# Reading a minibinder interface, one design at a time

The target is a VOC domain-containing protein, possibly a single domain of it: MFSHIMVGANDIQQSKTFYDAILGAMGYEPGVLDEKGRCFYFTKSGIFALSKPINGESACHGNGSTIGFSAESTEIADAWHAAGVANGGTTCEEPPAIREGAIGQLYLAYLRDPSGNKVCAVHRVS

The starting minibinder has 72 residues: SPYFPKYYSQERMVEILAYALSLPDKTLAFYKAFRDLMLQFLKYVEEQGSPYYDEVKAQYEEMERRYEEKAQ

Modelled complex:
């Protein structure tokens, strides 16, 4: 569906440390820096990327936005969450748990990245 | 403040990390991420004088072995 997702970062190395940890826990390779200092995670399903805002202002989260990453299991989602907090992420929303959704039971874990972007790990239980 | 007791008991963390070890054929980045998490948890259980110390140490050493094997 998506070609890429780009999120703003106030400190690219700090955000890279965070995303290398949480995406590594899901089996993705470390991000690659380009000559402009942007960080890219190349995957078979698309590109996730980090950049400082072009206008030179501080990065901010999109209010009401969330980026979900698929987890193979509830255990991987839990380890994703632990790795993120250990590497510059902060907790938000409810703790990791099953939620009833429109398409069945989901196991959801939420973090904010070092720049305030909201991310989650999602495992479809049923 | 330590992350681990806030969300997971020591027993639950051991189970999560054992599940990660049960998964075959993972990437170098996966093994690095779990090795690093296991090391942080190992330091935590050592500080607490936990009965899980030996088990967590074994988990860490096995993940380190997988990381090194994959890196070759």
């Amino acid at each position: 569906m998506f070609s890429h997702i780009m999120v703003g970062a106030n400190d690219i190395q700090q955000s890279k440390t965070f995303y290398d940890a949480i995406l590594g826990a899901m089996g993705y390779e470390p991000g690659v820096l380009d000559e402009k200092g942007r960080c890219f995670y190349f995957t078979k399903s698309g590109i996730f990327a980090l950049s400082k805002p072009i206008n030179g202002e501080s990065a901010c989260h999109g209010n009401g936005s969330t980026i979900g990453f698929s987890a193979e299991s509830t255990e991987i989602a839990d380890a994703w969450h632990a790795a993120g907090v250990a590497n510059g992420g902060t907790t938000c929303e409810e703790p990791p748990a099953i939620r009833e959704g429109a398409i069945g039971q989901l196991y959801l874990a939420y973090l904010r990245d070092p720049s305030g972007n909201k991310v989650c790990a999602v495992h479809r239980v049923s | 403040s330590p992350y681990f007791p806030k969300y997971y008991s020591q027993e639950r963390m051991v189970e999560i990390l054992a599940y990660a070890l049960s998964l075959p054929d993972k990437t170098l980045a996966f093994y690095k991420a779990f090795r690093d998490l296991m090391l942080q948890f190992l330091k935590y259980v050592e500080e607490q004088g936990s009965p899980y110390y030996d088990e967590v140490k074994a988990q860490y050493e096995e993940m380190e072995r997988r990381y090194e094997e994959k890196a070759q």

The site centers on two target helices rich in small side chains, one carrying Gly24 and Ala25, the other Ile76, Ala79, His81, Ala82 and Val85. Around them lie the target's acidic Glu29, Glu72, Glu75 and Asp78. The binder meets this surface with its opening loop, its first two helices and the loop connecting them.

All structures and outcomes here are computed predictions, with no experimental check. Every swap is made in the binder, and each design is built on and compared with the current lead, initially the starting sequence.

## 1. Phe30→Leu

Phe30, in helix 2, rests against the target's Ala25, Gly27 and Ile76 and shares a backbone hydrogen bond with Gly24. Leucine comes out behind in the prediction. The binder has no reliable placement, so the cause is uncertain, though leucine may cover this patch less fully.

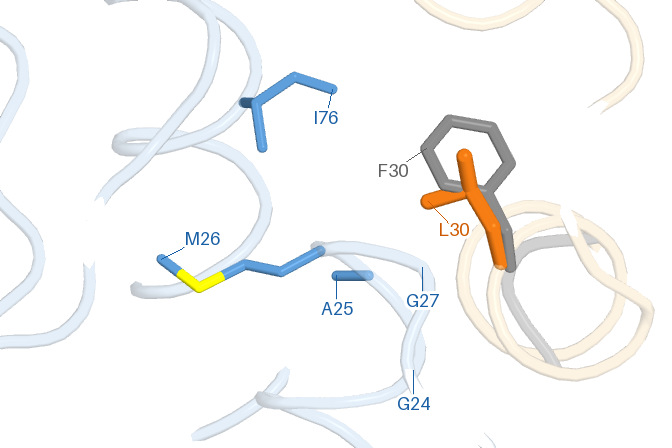
Phe30→Leu laid onto the earlier pose, with the old side chain gray, the new one orange, and target residues including Gly24, Ala25 and Ile76 blue. These views use one predicted model apiece and draw its polar contacts as dashes; some don't hold up in repeat predictions, and the text doesn't count them.

## 2. Tyr7→Phe/Leu37→Lys/Gln40→Val

In the opening loop, Tyr7 hydrogen-bonds to target Thr91 and touches His81, Pro95 and Pro96. In helix 2, Leu37 covers target Ala79 and Ala82, while Gln40 grazes Ala86. The result is a large predicted loss, with no dependable pose. Burying lysine's charge against alanines is a plausible cause, but no swap is isolated.

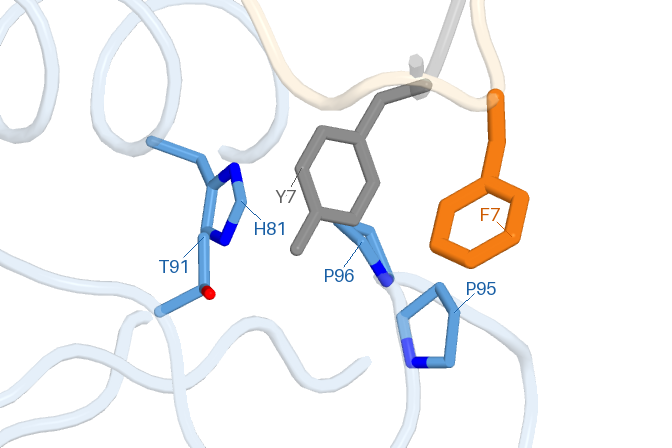
Tyr7→Phe on the earlier pose, beside target His81, Thr91, Pro95 and Pro96.

## 3. Tyr3→Gln/Phe30→Leu/Phe34→Gln

Tyr3, in the opening loop, meets target His81, Ala82 and Val85. Phe30 and Phe34 share target Ala25 and Ile76, with Phe34 also reaching Ala79. These swaps are predicted to destabilize the complex greatly. The placement is unresolved, perhaps because losing three rings removes too much nonpolar surface.

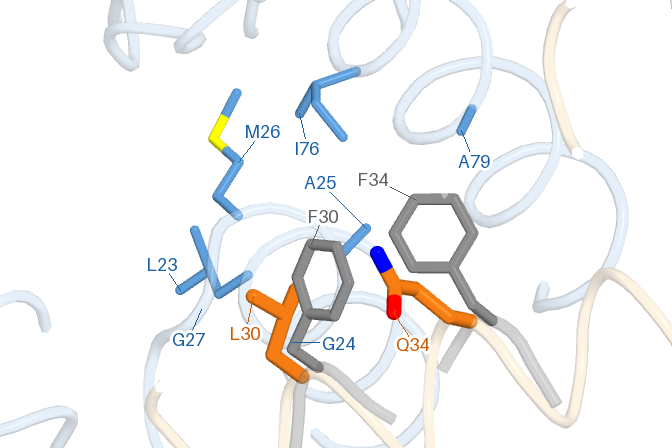
Phe30→Leu/Phe34→Gln on the earlier pose, near target Ala25, Ile76 and Ala79.

## 4. Tyr19→Gly

Tyr19, in helix 1, leans on target Ser73 and Glu75. Glycine brings a predicted gain, and this design becomes the current lead.

Gly19 only brushes target Glu75, but the whole binder shifts. Its Tyr8 takes over from Tyr3 in hydrogen-bonding to target His81, and its Phe4 reaches target Ala86. Glycine usually costs helix stability, so the benefit may come from removing a ring that obstructs a better fit.

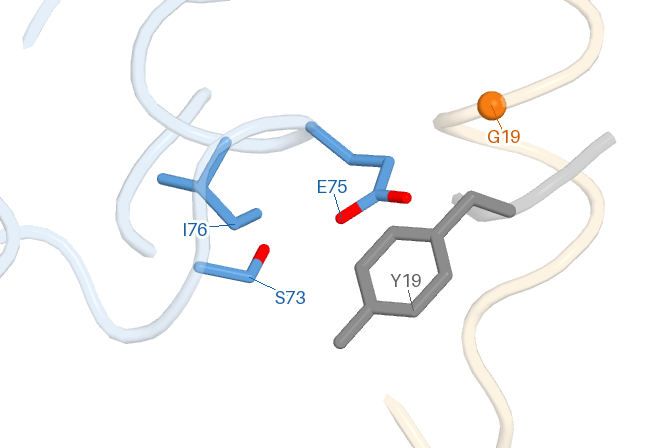
Tyr19→Gly beside target Ser73, Glu75 and Ile76.

## 5. Tyr3→Asn/Thr27→Pro/Lys32→Arg

Tyr3 now rests on target Val85, Thr27 in the connecting loop grazes target Gly27, and Lys32 in helix 2 has no consistent partner. The design comes out ahead in the prediction, and all three swaps carry forward.

Arg32 forms a salt bridge with target Glu29, while Asn3 and Pro27 make only light contact. The new charge pair may help, as may a loop stiffened by proline, but their shares cannot be separated here.

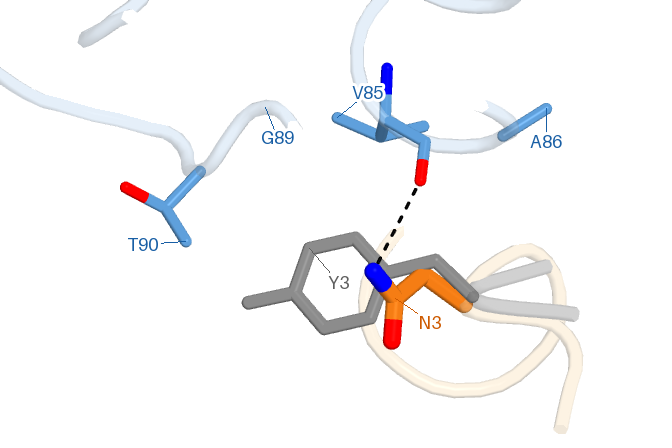
Tyr3→Asn near target Val85, Ala86, Gly89 and Thr90.

## 6. Tyr8→Thr/Ile16→Ala/Phe34→Leu

Tyr8, in the opening loop, covers target His81, Ala82 and Val85. Ile16 in helix 1 meets target Asp78 and Ala79, and Phe34 spans target Ala25 and Ala79. Shrinking all three gives a large predicted loss. The binder moves toward target Phe42, Thr8 finds no lasting contact, and Arg12 loses its salt bridge to target Asp78. The larger side chains probably hold the binder in register together.

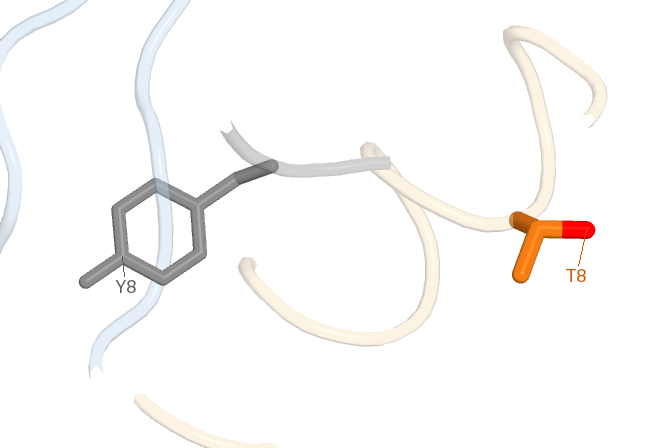
Tyr8→Thr with the old binder laid onto the new pose, and no target residue near enough to draw.

## 7. Ala33→Lys

Ala33, in helix 2, sits against target Gly24. Lysine falls far behind in the prediction. It keeps that contact and reaches target Ala21, but binder Ile16 leaves target Ala79. The helices likely approach too closely here to accommodate a long, charged side chain comfortably.

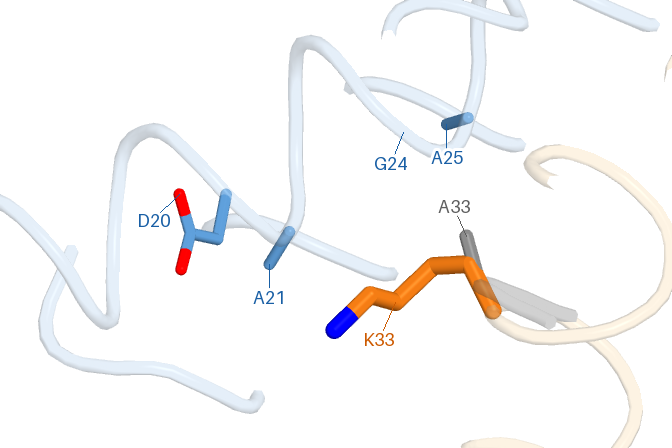
Ala33→Lys facing target Asp20, Ala21, Gly24 and Ala25.

## 8. Tyr7→Glu/Arg12→Trp/Gln40→Ser

Tyr7 touches target Val85 and Thr91, Arg12 in helix 1 pairs with target Asp78, and Gln40 skims target Ala86 and Asn87. The combination is predicted to be strongly destabilizing. Trp12 and Ser40 have no stable partners, and Glu7 hardly reaches target Thr91. Losing the salt bridge while adding negative charge near an acidic site may be responsible.

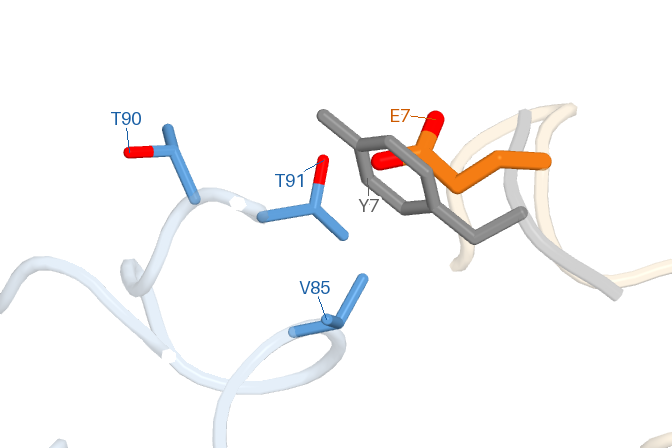
Tyr7→Glu beside target Val85, Thr90 and Thr91.

## 9. Tyr8→Ala/Ile16→Thr/Ala33→Ser

Tyr8 hydrogen-bonds to target His81, Ile16 lies on target Asp78 and Ala79, and Ala33 faces target Gly24. A large predicted loss follows, leaving no trustworthy pose. Removing the ring and making two packed positions more polar could each contribute.

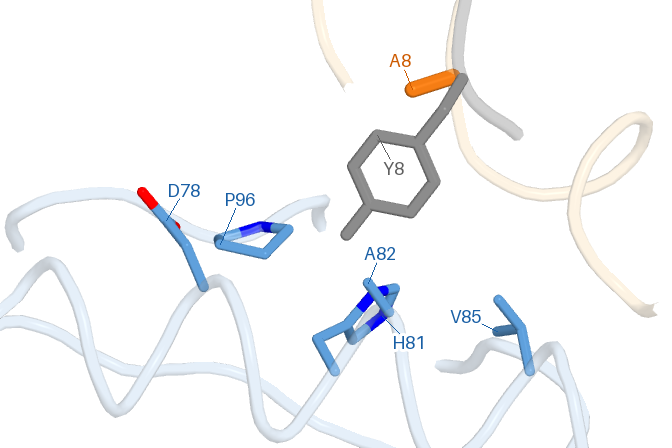
Tyr8→Ala on the earlier pose, near target His81, Ala82 and Val85.

## 10. Pro27→Tyr

Pro27 makes only glancing contact with target Gly27. With tyrosine, the design comes out far behind in the prediction. Tyr27 brushes target Gly27 and Glu72, so contacts do not explain the drop. Proline may matter for the shape of the binder's own loop.

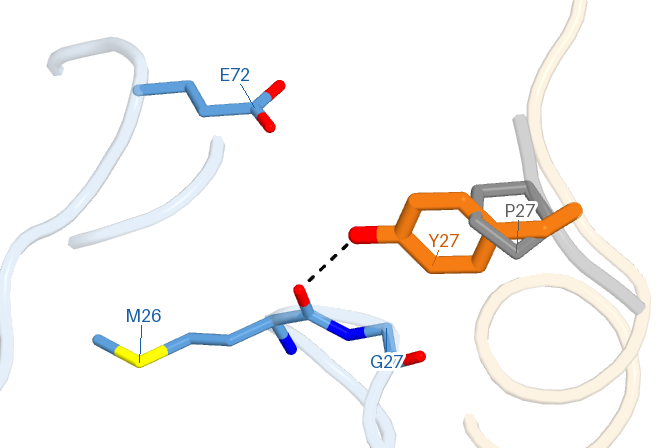
Pro27→Tyr near target Met26, Gly27 and Glu72.

## 11. Ile16→Leu/Leu23→Phe/Ala33→Leu

Ile16 contacts target Asp78 and Ala79, Leu23 in the connecting loop touches target Ile76, and Ala33 meets target Gly24. The swaps are predicted to destabilize the complex severely, and no reliable placement emerges. All three are nonpolar, so shape is the likelier problem. Crowding at position 33 would fit the lysine result.

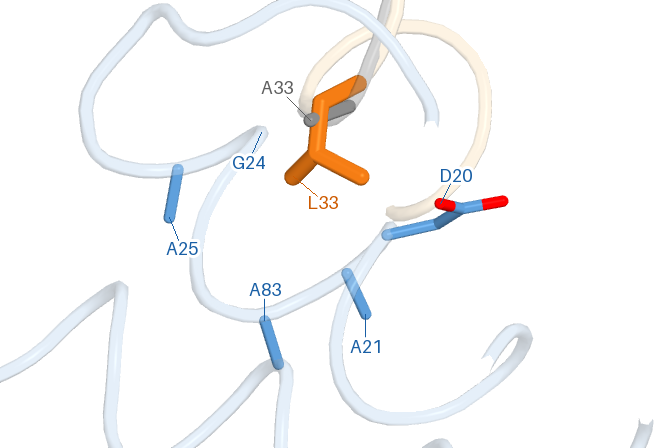
Ala33→Leu among target Ala21, Gly24, Ala25 and Ala83.

## 12. Pro27→Asp

Aspartate replaces the loop proline that skims target Gly27. The predicted loss is large, and the binder's position becomes uncertain. Nearby target acids might repel aspartate, but uncharged tyrosine also fares badly, which points toward the loss of proline's backbone constraint.

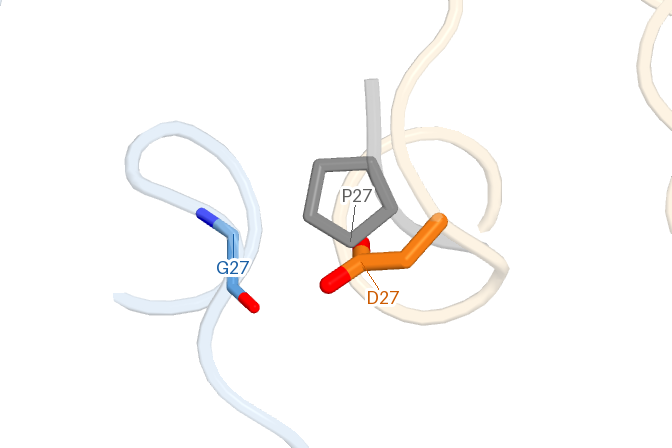
Pro27→Asp on the earlier pose, beside target Gly27.

## 13. Arg12→Asn/Gly19→Arg/Ala29→Tyr

Arg12 pairs with target Asp78, Gly19 grazes target Glu75, and Ala29 in helix 2 nestles against target Gly27, Tyr28 and Glu29. This design comes out behind in the prediction.

Asn12 loses the salt bridge, although Arg19 pairs with target Glu75 and Asp78 and hydrogen-bonds to Thr74. Tyr29 lies along target Tyr28, Glu29 and Pro30. These contacts may not repay the loss of Arg12 or the added bulk at two small positions.

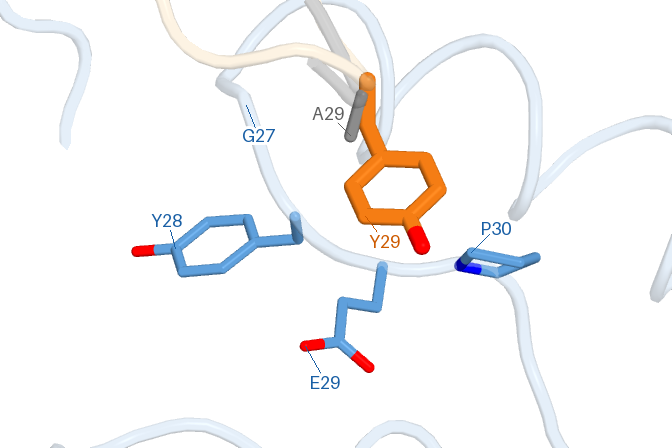
Ala29→Tyr against target Gly27, Tyr28, Glu29 and Pro30.

## 14. Phe34→Met

Phe34 bridges the two target helices at Ala25 and Ala79. Methionine yields a large predicted gain, making this design the current lead.

Met34 touches the same alanines. Elsewhere, binder Tyr7 gains target His81 and binder Ile16 leaves target Ala79, changes that hardly explain the size of the gain. A flexible, unbranched side chain may settle between the helices more easily than a rigid ring.

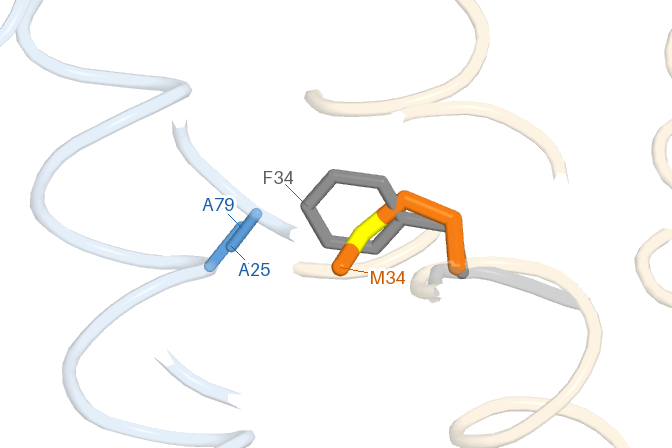
Phe34→Met beside target Ala25 and Ala79.

## 15. Tyr8→Pro/Met13→Ser/Leu37→Phe

Tyr8, Met13 in helix 1 and Leu37 converge on target Ala82, with Tyr8 also hydrogen-bonding to target His81. The outcome is a predicted loss. Phe37 spreads across target Ala82, Ala83 and Ala86, but Pro8 scarcely reaches the target and Ser13 disengages. The wider coverage probably cannot offset the missing hydrogen bond and packing.

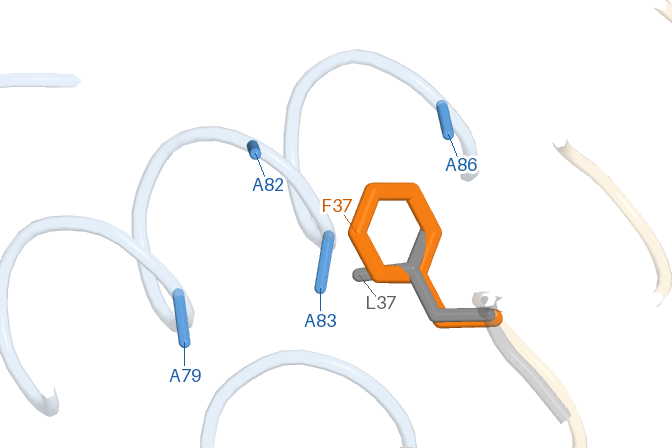
Leu37→Phe near target Ala79, Ala82, Ala83 and Ala86.

## 16. Ala29→Leu

Ala29 fits against the target loop at Gly27, Tyr28 and Glu29. Leucine is predicted to destabilize the complex. Despite its size, it loses target Tyr28, and binder Tyr7 trades target His81 for Val85. A small side chain seems to let this loop sit closer.

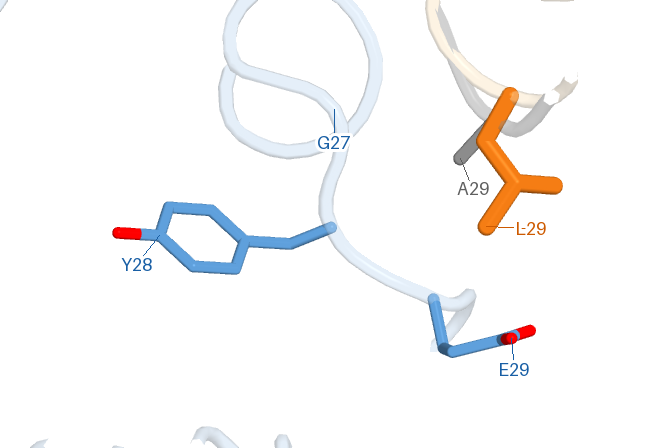
Ala29→Leu against target Gly27, Tyr28 and Glu29.

## 17. Gln40→Lys

Gln40 hydrogen-bonds to target Asn87. With lysine the prediction is essentially level, and the current lead stays. Lys40 bonds to the same residue, suggesting that either long hydrogen-bond donor will serve.

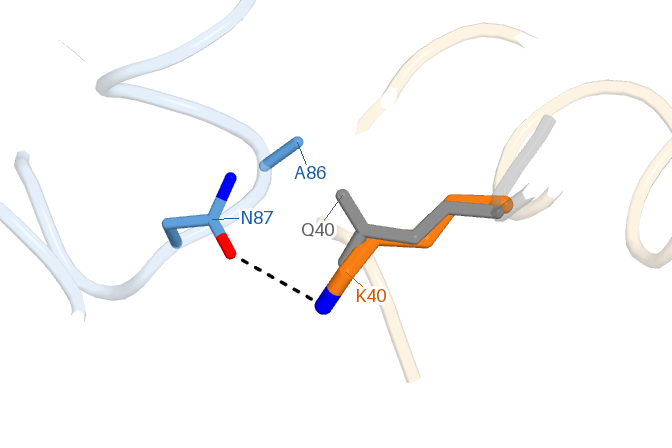
Gln40→Lys beside target Ala86 and Asn87.

## 18. Glu64→Asp

Glu64, in helix 3, has no regular contact with the target. Aspartate gives no appreciable predicted gain or loss and is not kept. It also stays off the interface and preserves the charge, which likely explains the tie.

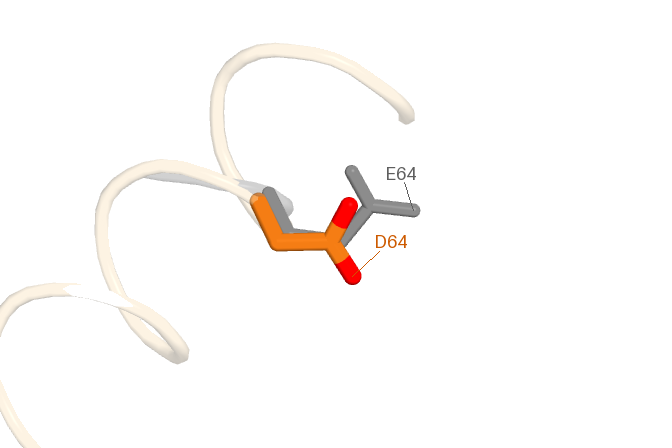
Glu64→Asp, with no target residue close enough to show.

## 19. Tyr7→Ser

Tyr7 lies against target His81 and Thr91. Serine comes out about even in the prediction, so tyrosine remains. Ser7 touches target Val85, and binder Gln40 adds a hydrogen bond to the backbone of target Ala86. The ring appears dispensable, or these new contacts may compensate for it.

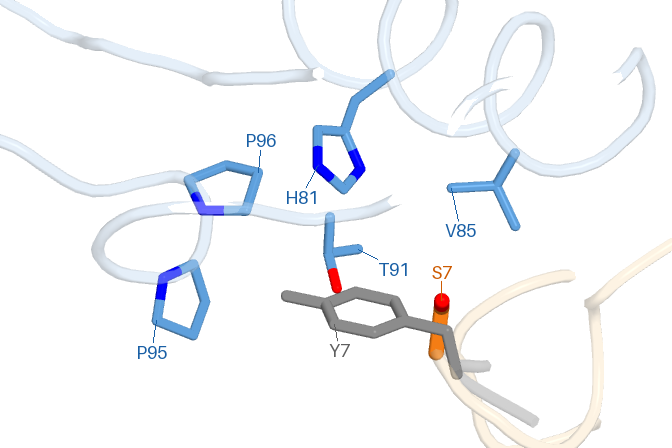
Tyr7→Ser near target His81, Val85, Thr91, Pro95 and Pro96.

## The best design and what the target wants

Design 14 is the best overall and comes out far ahead of the start in the prediction. It carries Tyr3→Asn/Tyr19→Gly/Thr27→Pro/Lys32→Arg/Phe34→Met.

Its sequence is: SPNFPKYYSQERMVEILAGALSLPDKPLAFYRAMRDLMLQFLKYVEEQGSPYYDEVKAQYEEMERRYEEKAQ

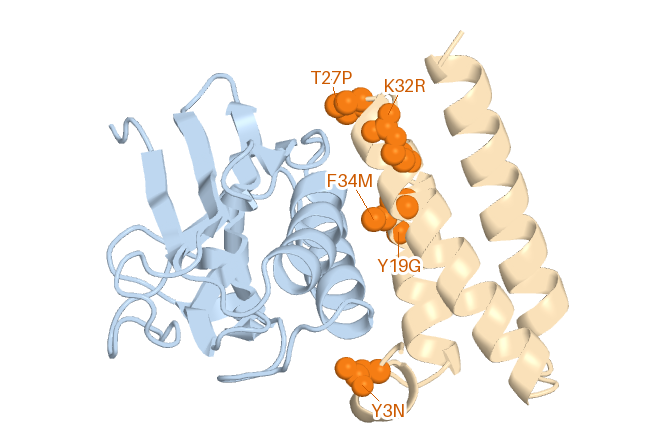
The final complex, with the target pale blue, the binder pale orange and side chains that differ from the start as orange spheres.

The predictions favor a closely fitted nonpolar face over the target's alanine-rich helices. Single swaps give the clearest evidence, supporting the binder's flexible Met34, aromatic Phe30, rigid Pro27 and small Gly19, Ala29 and Ala33. Its Met13, Ile16, Leu23 and Leu37 complete that face, though they are changed only in combination.

Around this core, the favored designs pair binder Tyr8 with target His81, binder Arg12 with target Asp78, and binder Arg32 with target Glu29, again on evidence from combined swaps. Binder positions 7, 40 and 64 tolerate serine, lysine and aspartate, respectively.

The predictions argue against adding bulk at binder positions 19, 29 or 33, replacing the loop proline, or making the nonpolar face more polar. They favor side chains that let the helices sit close, with positive charges placed to meet the target's surrounding acids.